# Side-chain swaps in a minibinder against a bleomycin resistance protein

The surface covered by the binder on the *Hymenobacter* bleomycin resistance protein was a stretch of β-strands bearing a tryptophan and a tyrosine, bordered by aspartates and adjoining loops. The 71-residue minibinder faced it with its first two helices. All structures and outcomes described here were computed rather than measured, and real binding may differ.

Target sequence: MVTPVFRILDYAQAVAFYVEWLGFRIDWADRPAGAPAYLQVARADVVLHLSGHPSDGALGSLARAEVQGLLAFHHQLLRQPHAFVAPVLARAEWNERVLEMTVTDPFGNRVVFCEPAGLYP

Starting binder: NFLTDLIAYIHEYAAERGISADLRPLFIQLAQATRRRDEGRFLRTLMNNEDVRFSREEAEELLRARRRAQQ

Modelled complex:
Amino acid sequence: MVTPVFRILDYAQAVAFYVEWLGFRIDWADRPAGAPAYLQVARADVVLHLSGHPSDGALGSLARAEVQGLLAFHHQLLRQPHAFVAPVLARAEWNERVLEMTVTDPFGNRVVFCEPAGLYP
Amino acid sequence: NFLTDLIAYIHEYAAERGISADLRPLFIQLAQATRRRDEGRFLRTLMNNEDVRFSREEAEELLRARRRAQQ
């Protein structure tokens, strides 16, 4: 199992994006006073670490995640009031039998959610 | 959530003892032991950390708290 580590700059903005909008849960969080945060968030089988520590990498990382129910997930995200860029659901350029939806967090990190889809629903 | 509460407890325990080390490796290992339901690993992780070394009695008490939280 691989757990991507995304660099974040603000805990509250990360929670607003991943938890409050995307629907991830916080599995655990380390938030010592005066120090950077580090937390594990998960949605179904998708698990990420979010780190405020500069040593854990540069901003703007990318992860790809296969999910189930991507059409419903996209619809859910569009229905919610939010301050984030509306996600686009489209067929992948590399394979028209795959649906993709890319989200970009406030720190430049991207998740490409994908699901195999036939030519007809 | 048990793991977040445990992390807060360990920070307080370390502060009382004057320990100022980076405890993230400890927390990551405890989370992995909990996910795998590996109680032996959970105890060893608590007792063998170079900065915060819980006694066996203390580690067993924390393991009992984890078991209660999972019921």

Each mutant was made from, and compared with, the best design up to that point, called the parent.

## Ile28→Gly

Binder Ile28, in helix 2, lay against target Trp28 and Tyr38. With glycine in its place, binding was predicted to weaken. No reliable pose emerged, probably because glycine leaves these rings uncovered and favors a helix poorly.

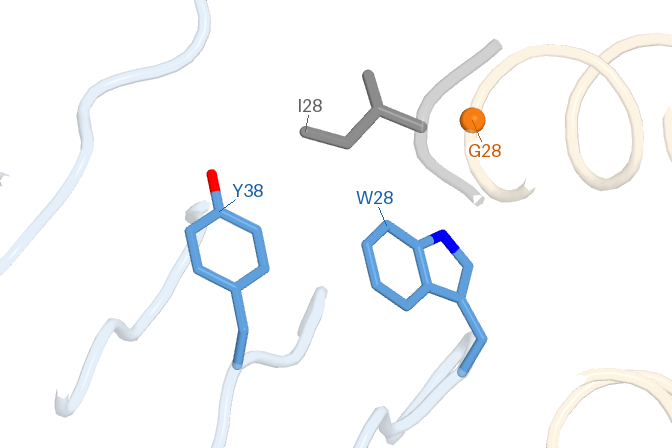
Ile28→Gly beside target Trp28 and Tyr38, with the old side chain gray, the new residue orange and target residues blue. In every panel, a dashed line is a polar contact in that particular model; only those that persist from model to model count as bonds in the text.

## Arg24→Tyr

Binder Arg24, in helix 2, rested on target Tyr38 and His53 and formed a salt bridge with Asp56. The predicted consequence of swapping it for tyrosine was poorer binding. The mutant could not be placed with confidence, suggesting that the starting design depended on that charge pair.

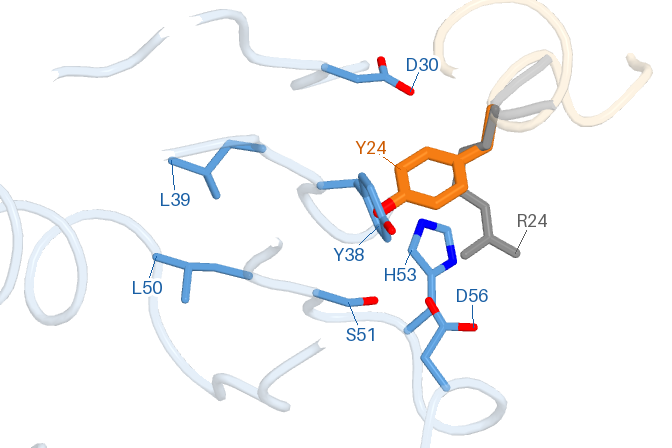
Arg24→Tyr laid onto the parent's pose, near target Tyr38, His53 and Asp56.

## Ile7→Trp and His11→Tyr

In binder helix 1, Ile7 touched target Trp28 and Asp30, while His11 hydrogen-bonded to target Asp30 and leaned on Pro32. The computed verdict on enlarging both was an impaired binder. Its pose was uncertain, and either larger ring may have crowded the interface.

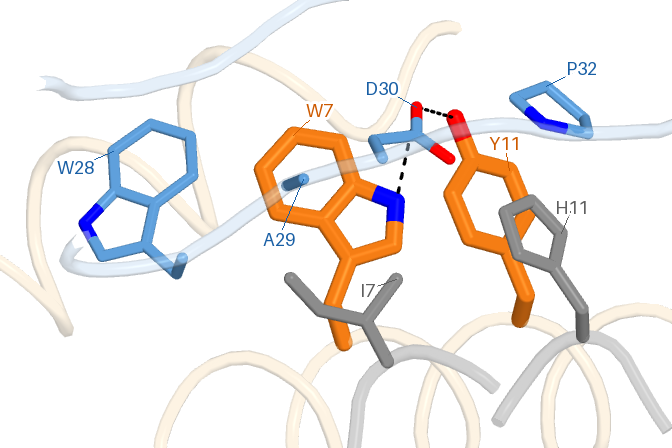
Ile7→Trp and His11→Tyr beside target Trp28, Asp30 and Pro32.

## Thr4→Ser, Ala8→Arg, Ile28→Pro and Thr34→Val

Binder Thr4 hydrogen-bonded to the backbone of target Ala29, and Ile28 covered target Trp28 and Tyr38; binder Ala8 and Thr34 made no lasting contact. With all four swapped, binding was expected to weaken. No dependable pose was found. Proline, which lacks the amide hydrogen a helix needs, was a plausible but unisolated cause.

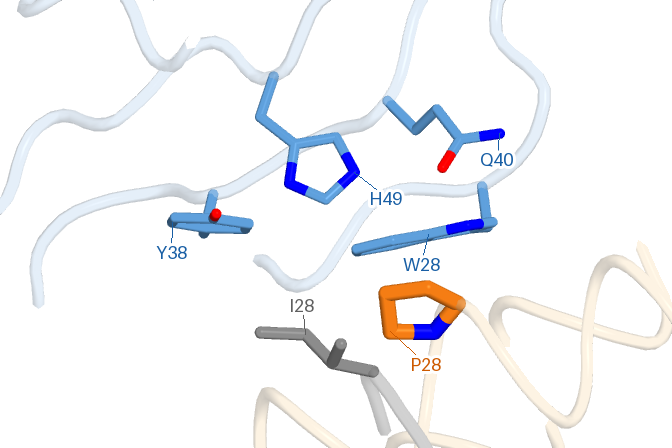
Ile28→Pro beside target Trp28, Tyr38, Gln40 and His49.

## Asn1→Asp and Ile28→Val

The binder's terminal Asn1 hydrogen-bonded to the backbone of target Ile26 and Asp27, and binder Ile28 sat on the two aromatic rings. Predicted binding deteriorated after these conservative swaps, and the pose was unresolved. Aspartate may have been repelled by target Asp27, or valine may have been too short.

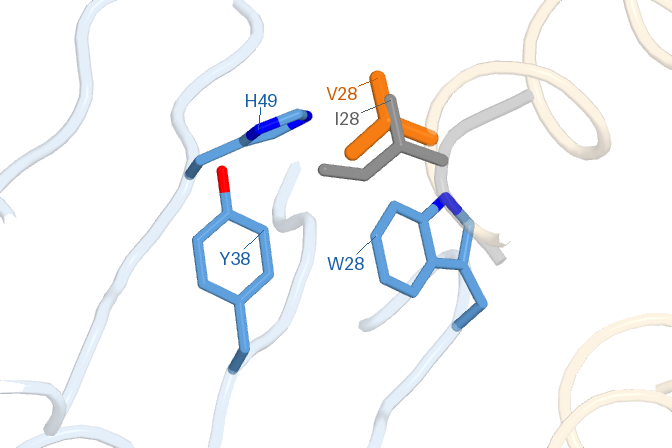
Ile28→Val beside target Trp28, Tyr38 and His49.

## His11→Arg

Binder His11 met target Asp30 through a hydrogen bond and also touched Pro32. The arginine mutant was computed to be an improved binder and became the parent. Arg11 kept the proline contact and formed a salt bridge with Asp30. Its full positive charge probably suited the carboxylate better than a largely neutral histidine.

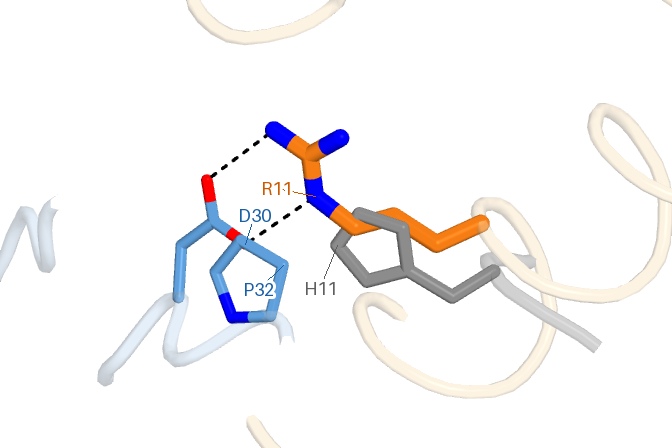
His11→Arg beside target Asp30 and Pro32.

## Leu3→Met and Ala31→Ser

Binder Leu3 in helix 1 and Ala31 in helix 2 both touched target Trp28. With both swapped, predicted binding stayed about the same, and the parent was retained. Both new residues still met Trp28, and Ser31 added hydrogen bonds to it and to target Gln40. Binder Arg35 and Arg36 gained peripheral contacts, but Ile28 lost touch with target Trp28, perhaps offsetting the gains.

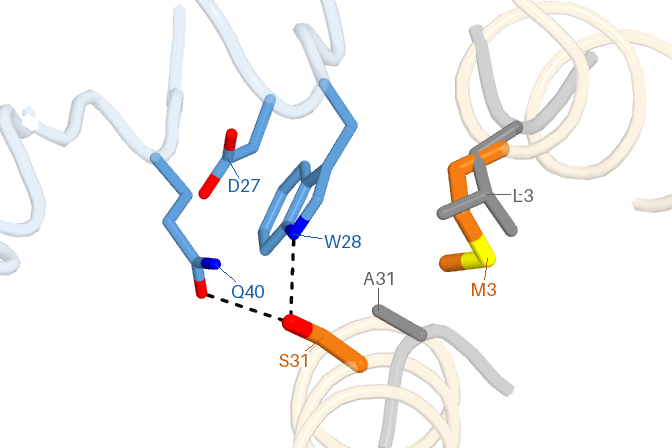
Leu3→Met and Ala31→Ser beside target Asp27, Trp28 and Gln40.

## Leu3→Met, Arg24→Tyr, Ala31→Ser and Arg66→Met

The same two swaps beside target Trp28 were joined by swaps of binder Arg24, the partner of target Asp56, and binder Arg66, which lay in helix 4 without steady target contact. Predicted binding improved, and all four were carried forward.

Tyr24 lay against target Tyr38, His53 and Asp56 and hydrogen-bonded to the last. Binder Met3, Ser31 and now Phe27 touched target Trp28, with Ser31 also hydrogen-bonding to it. Binder Thr4 lost its backbone bond, and Ile7 its contact with target Asp30. Since Met3 and Ser31 had made little difference as a pair, the gain probably involved Tyr24, although Met66 could not be excluded. Tyrosine had fared worse in the starting design, so its value apparently depended on the other swaps, perhaps on anchoring by Arg11.

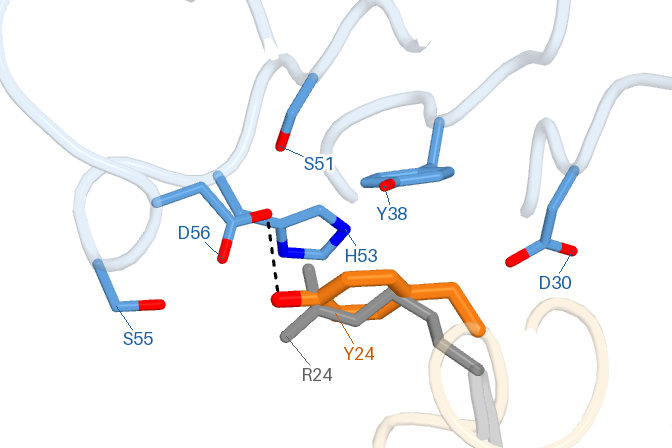
Arg24→Tyr beside target Tyr38, His53 and Asp56.

## Tyr24→Phe and Ile28→Pro

In the new parent, binder Tyr24 hydrogen-bonded to target Asp56, and binder Ile28 touched target Trp28, Tyr38 and His49. The modelled verdict on this pair of swaps was a severely impaired binder. Phe24 kept its aromatic neighbors but lost Asp56, while Pro28 reached only Tyr38. The missing hydroxyl and reduced packing may both have mattered, despite contacts gained by binder Ile7 and Arg35.

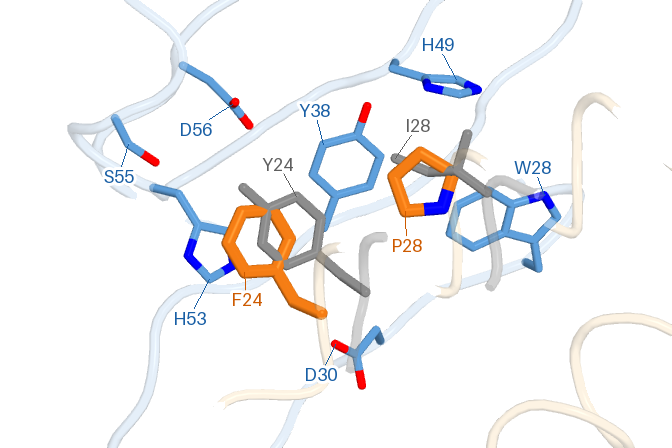
Tyr24→Phe and Ile28→Pro beside target Trp28, Tyr38, His53 and Asp56.

## Thr4→Ser, Ile7→Phe, Leu23→Met and Tyr24→Arg

Binder Thr4 grazed target Asp27 and Trp28, Ile7 rested on that tryptophan, Leu23 had no stable contact, and Tyr24 lay against target Tyr38, His53 and Asp56. With these swaps, binding was expected to weaken sharply. Yet Ser4 bonded to the backbone of target Ala29, Phe7 met Trp28, and Arg24 restored the Asp56 salt bridge. Binder Phe27 lost its tryptophan contact, but the contacts did not readily explain so large a decline.

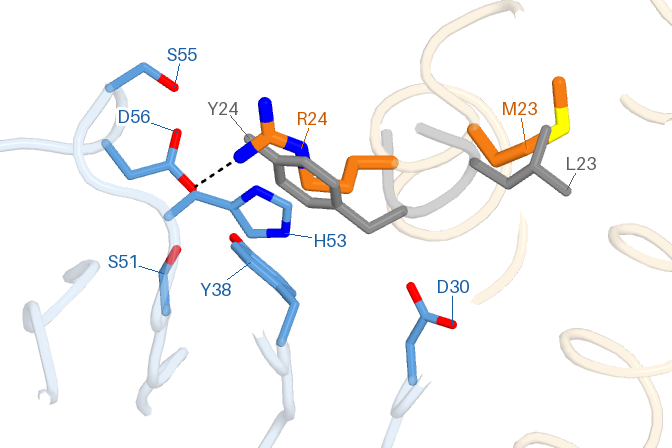
Tyr24→Arg and Leu23→Met, with target Tyr38, His53 and Asp56.

## Asn1→Ser and Tyr24→Glu

Binder Asn1 held the backbone of target Asp27, and binder Tyr24 offered its hydroxyl to target Asp56. Predicted binding deteriorated greatly, and no trustworthy pose remained. Glutamate would replace a ring with a negative charge beside Asp56, a likely penalty, though Ser1 may have contributed.

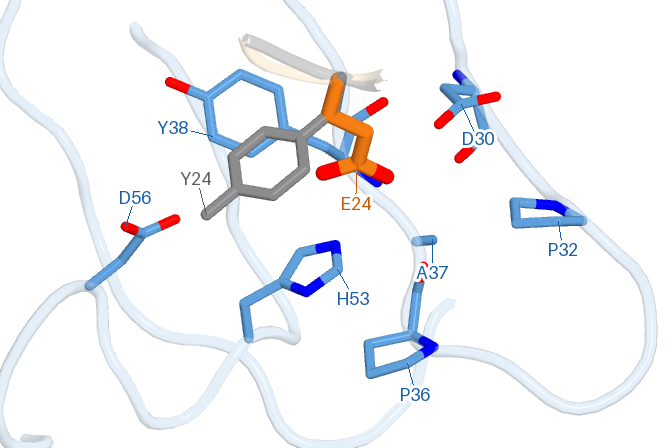
Tyr24→Glu laid onto the parent's pose, near target Asp30, Tyr38 and Asp56.

## Ile7→Leu, Tyr24→Phe, Ile28→Lys and Arg36→Lys

Binder Ile7, Tyr24 and Ile28 covered the target's aromatic patch, while Arg36 only brushed target Met1. The mutant was computed to be a far poorer binder and had no settled pose. Burying lysine among the rings and removing the tyrosine hydroxyl were both plausible costs.

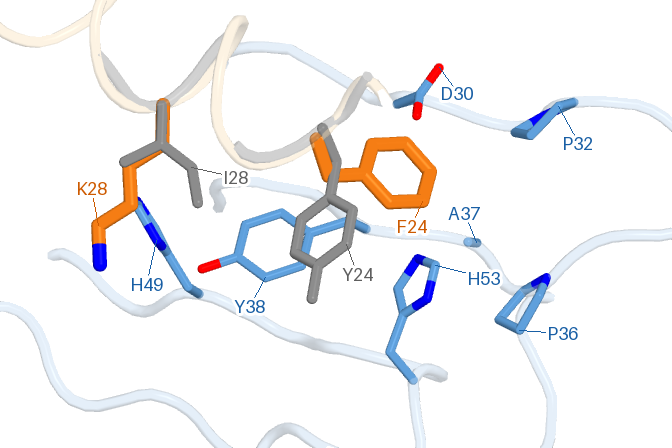
Tyr24→Phe and Ile28→Lys laid onto the parent's pose, near target Tyr38, His49 and His53.

## Ser31→Phe

Binder Ser31 sat against target Trp28 and hydrogen-bonded to it. With phenylalanine there, binding was predicted to weaken greatly, and the binder could not be reliably positioned. Alanine and serine had both been accommodated, so the space probably admitted only a small side chain.

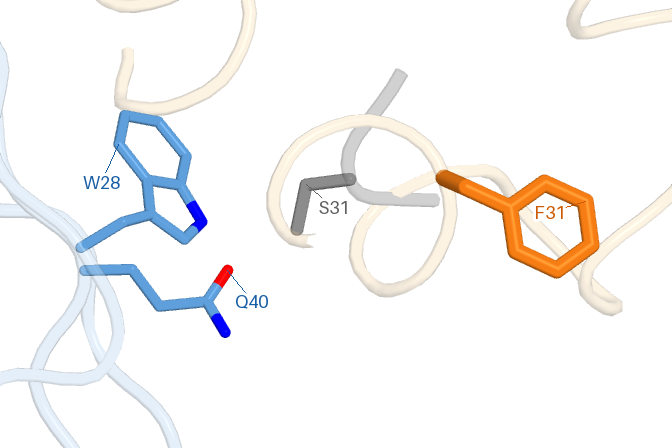
Ser31→Phe laid onto the parent's pose, near target Trp28 and Gln40.

## Tyr24→His, Phe27→Asn, Ile28→Asn and Arg36→Phe

Along binder helix 2, Tyr24 and Ile28 shared target Tyr38, Phe27 touched target Trp28 and Asp30, and Arg36 skimmed target Met1. The modelled result was a steep loss of binding, with no clear pose. Smaller, more polar residues at 24, 27 and 28 probably dismantled the helix's hydrophobic face.

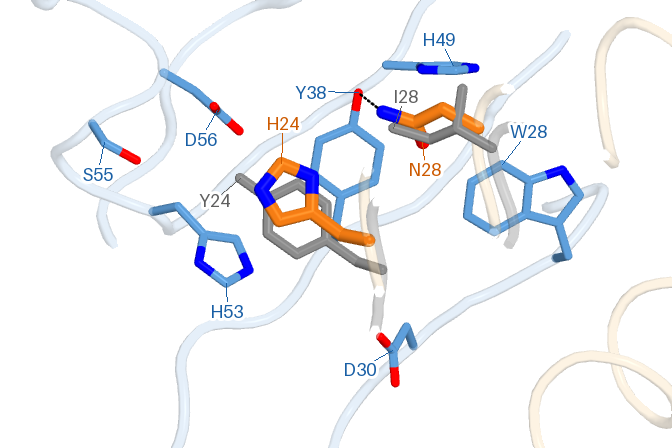
Tyr24→His and Ile28→Asn beside target Trp28, Tyr38 and Asp56.

## Met3→Ile

Binder Met3 leaned on target Trp28. The isoleucine mutant was predicted to be a roughly equivalent binder, so methionine stayed. Ile3 preserved the contact, although binder Phe27 lost its own with that ring. Position 3 seemed to tolerate several aliphatic shapes.

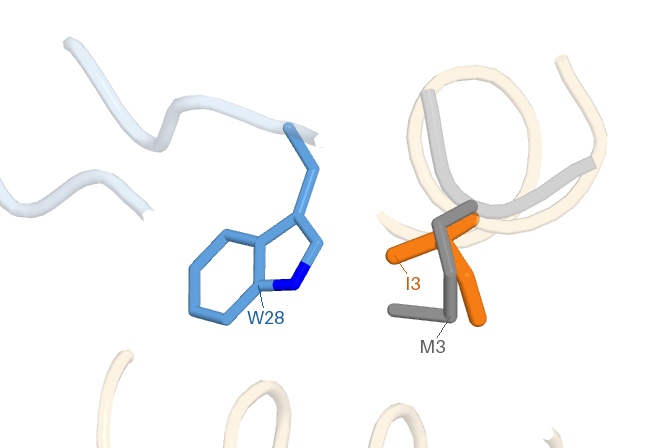
Met3→Ile beside target Trp28.

## Tyr24→Gln, Phe27→Asn, Ser31→Tyr and Arg35→Pro

Binder Tyr24 engaged target Tyr38, His53 and Asp56, binder Phe27 and Ser31 flanked target Trp28, and binder Arg35 touched target Met1. With all four replaced, binding was expected to be much weaker. The pose was indeterminate. Lost aromatic packing, crowding at 31 and a proline in the helix could each have contributed.

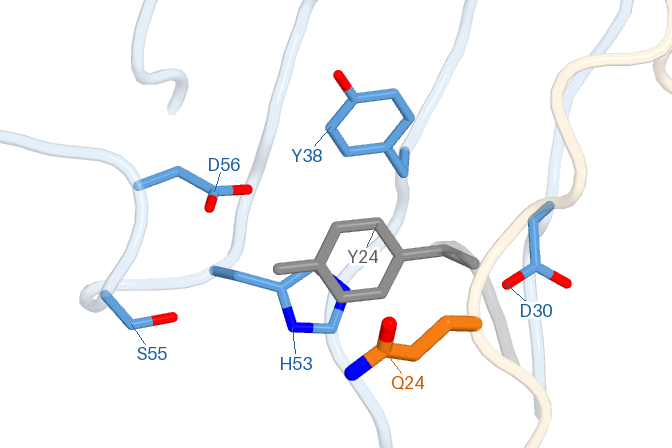
Tyr24→Gln laid onto the parent's pose, near target Tyr38, His53 and Asp56.

## Ile19→Val and Arg35→Ser

Binder Ile19 lay in a loop without persistent target contact, and Arg35, in helix 2, rested on target Met1. Predicted binding improved, and this mutant became the parent. Neither new residue steadily touched the target, so the contacts did not explain the gain, and neither swap could be credited alone.

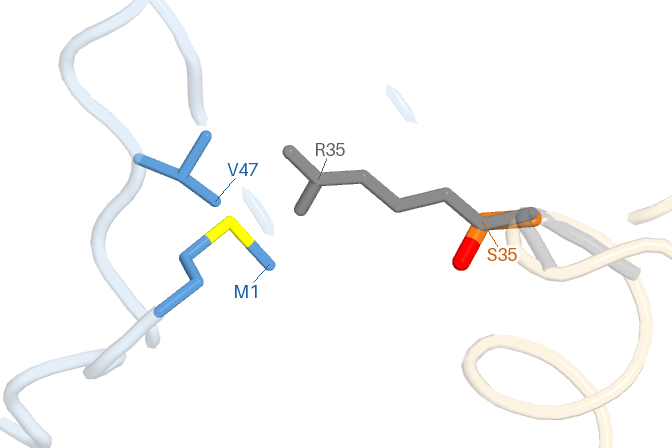
Arg35→Ser, with target Met1 and Val47.

## Tyr24→Gln

Binder Tyr24, lying on target Tyr38 and His53 and bonded to Asp56, was next swapped alone. The computed verdict was a greatly impaired binder with no credible pose. Glutamine can also donate hydrogen bonds, so the ring's packing and its placement of the hydroxyl probably mattered in this parent.

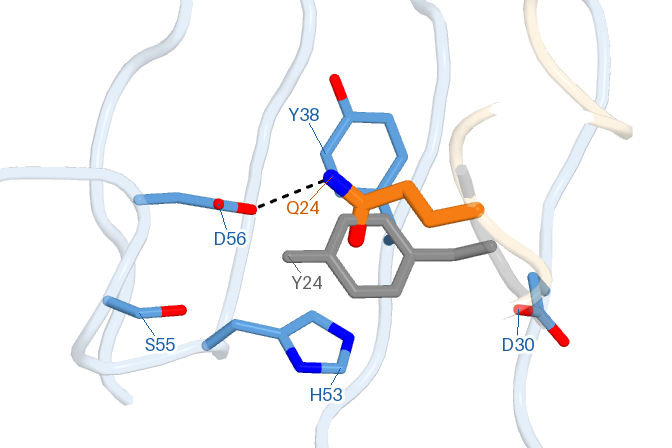
Tyr24→Gln beside target Tyr38, His53 and Asp56.

## Ile7→Leu, Arg11→Asn, Tyr24→Val and Ile28→Tyr

Binder Ile7, Tyr24 and Ile28 covered the aromatic patch, and Arg11 paired with target Asp30. With these swaps, binding was predicted to weaken sharply, and the binder adopted a different pose. Leu7 met target Leu59, and Val24 met target Arg7, Leu9 and Leu59. Binder Tyr28 touched target Leu9, Asp10, Gln13 and Phe107, hydrogen-bonding to Gln13, while Asn11 found no steady partner. These contacts were apparently poor substitutes for the original anchors.

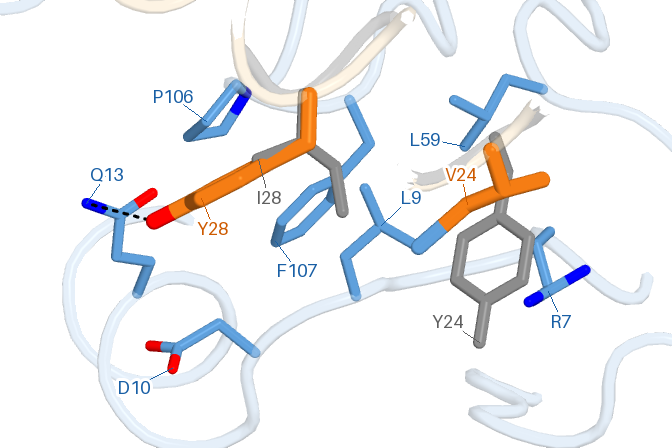
Tyr24→Val and Ile28→Tyr near target Arg7, Leu9, Gln13 and Phe107, with the parent laid onto the mutant's pose.

## The resulting design and the target's preferences

The best design carried Leu3→Met, His11→Arg, Ile19→Val, Arg24→Tyr, Ala31→Ser, Arg35→Ser and Arg66→Met. It was predicted to bind far better than the starting binder, through a confidently modelled interface.

Final binder: NFMTDLIAYIREYAAERGVSADLYPLFIQLSQATSRRDEGRFLRTLMNNEDVRFSREEAEELLRAMRRAQQ

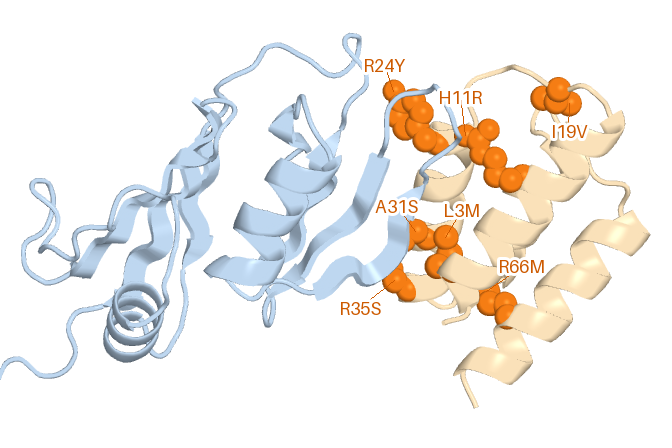
The final complex, with the target pale blue, the binder pale orange and side chains that differ from the start as orange spheres.

The predictions favored a binder that surrounded target Trp28 with hydrophobic side chains from positions 3, 7, 27 and 28, and a small residue such as serine at 31. Position 3 accepted methionine or isoleucine. Ile7 and Phe27 were retained but never varied alone, and every mutant lacking Ile28, which also reached target Tyr38 and His49, fared worse.

Around this core, the predictions favored partners for the target's aspartates. Binder Arg11 formed a salt bridge with target Asp30, and binder Asn1 held the backbone of target Asp27. Binder Tyr24 combined aromatic packing with a hydrogen bond to target Asp56, but was favored only alongside Arg11 and the accompanying swaps. The predictions argued against bulk at 31, glycine at 28 and the loss of Tyr24 once established. Less directly, through combined swaps, they also argued against proline in helix 2, polar residues at 27 or 28, and negative charge facing the target's aspartates.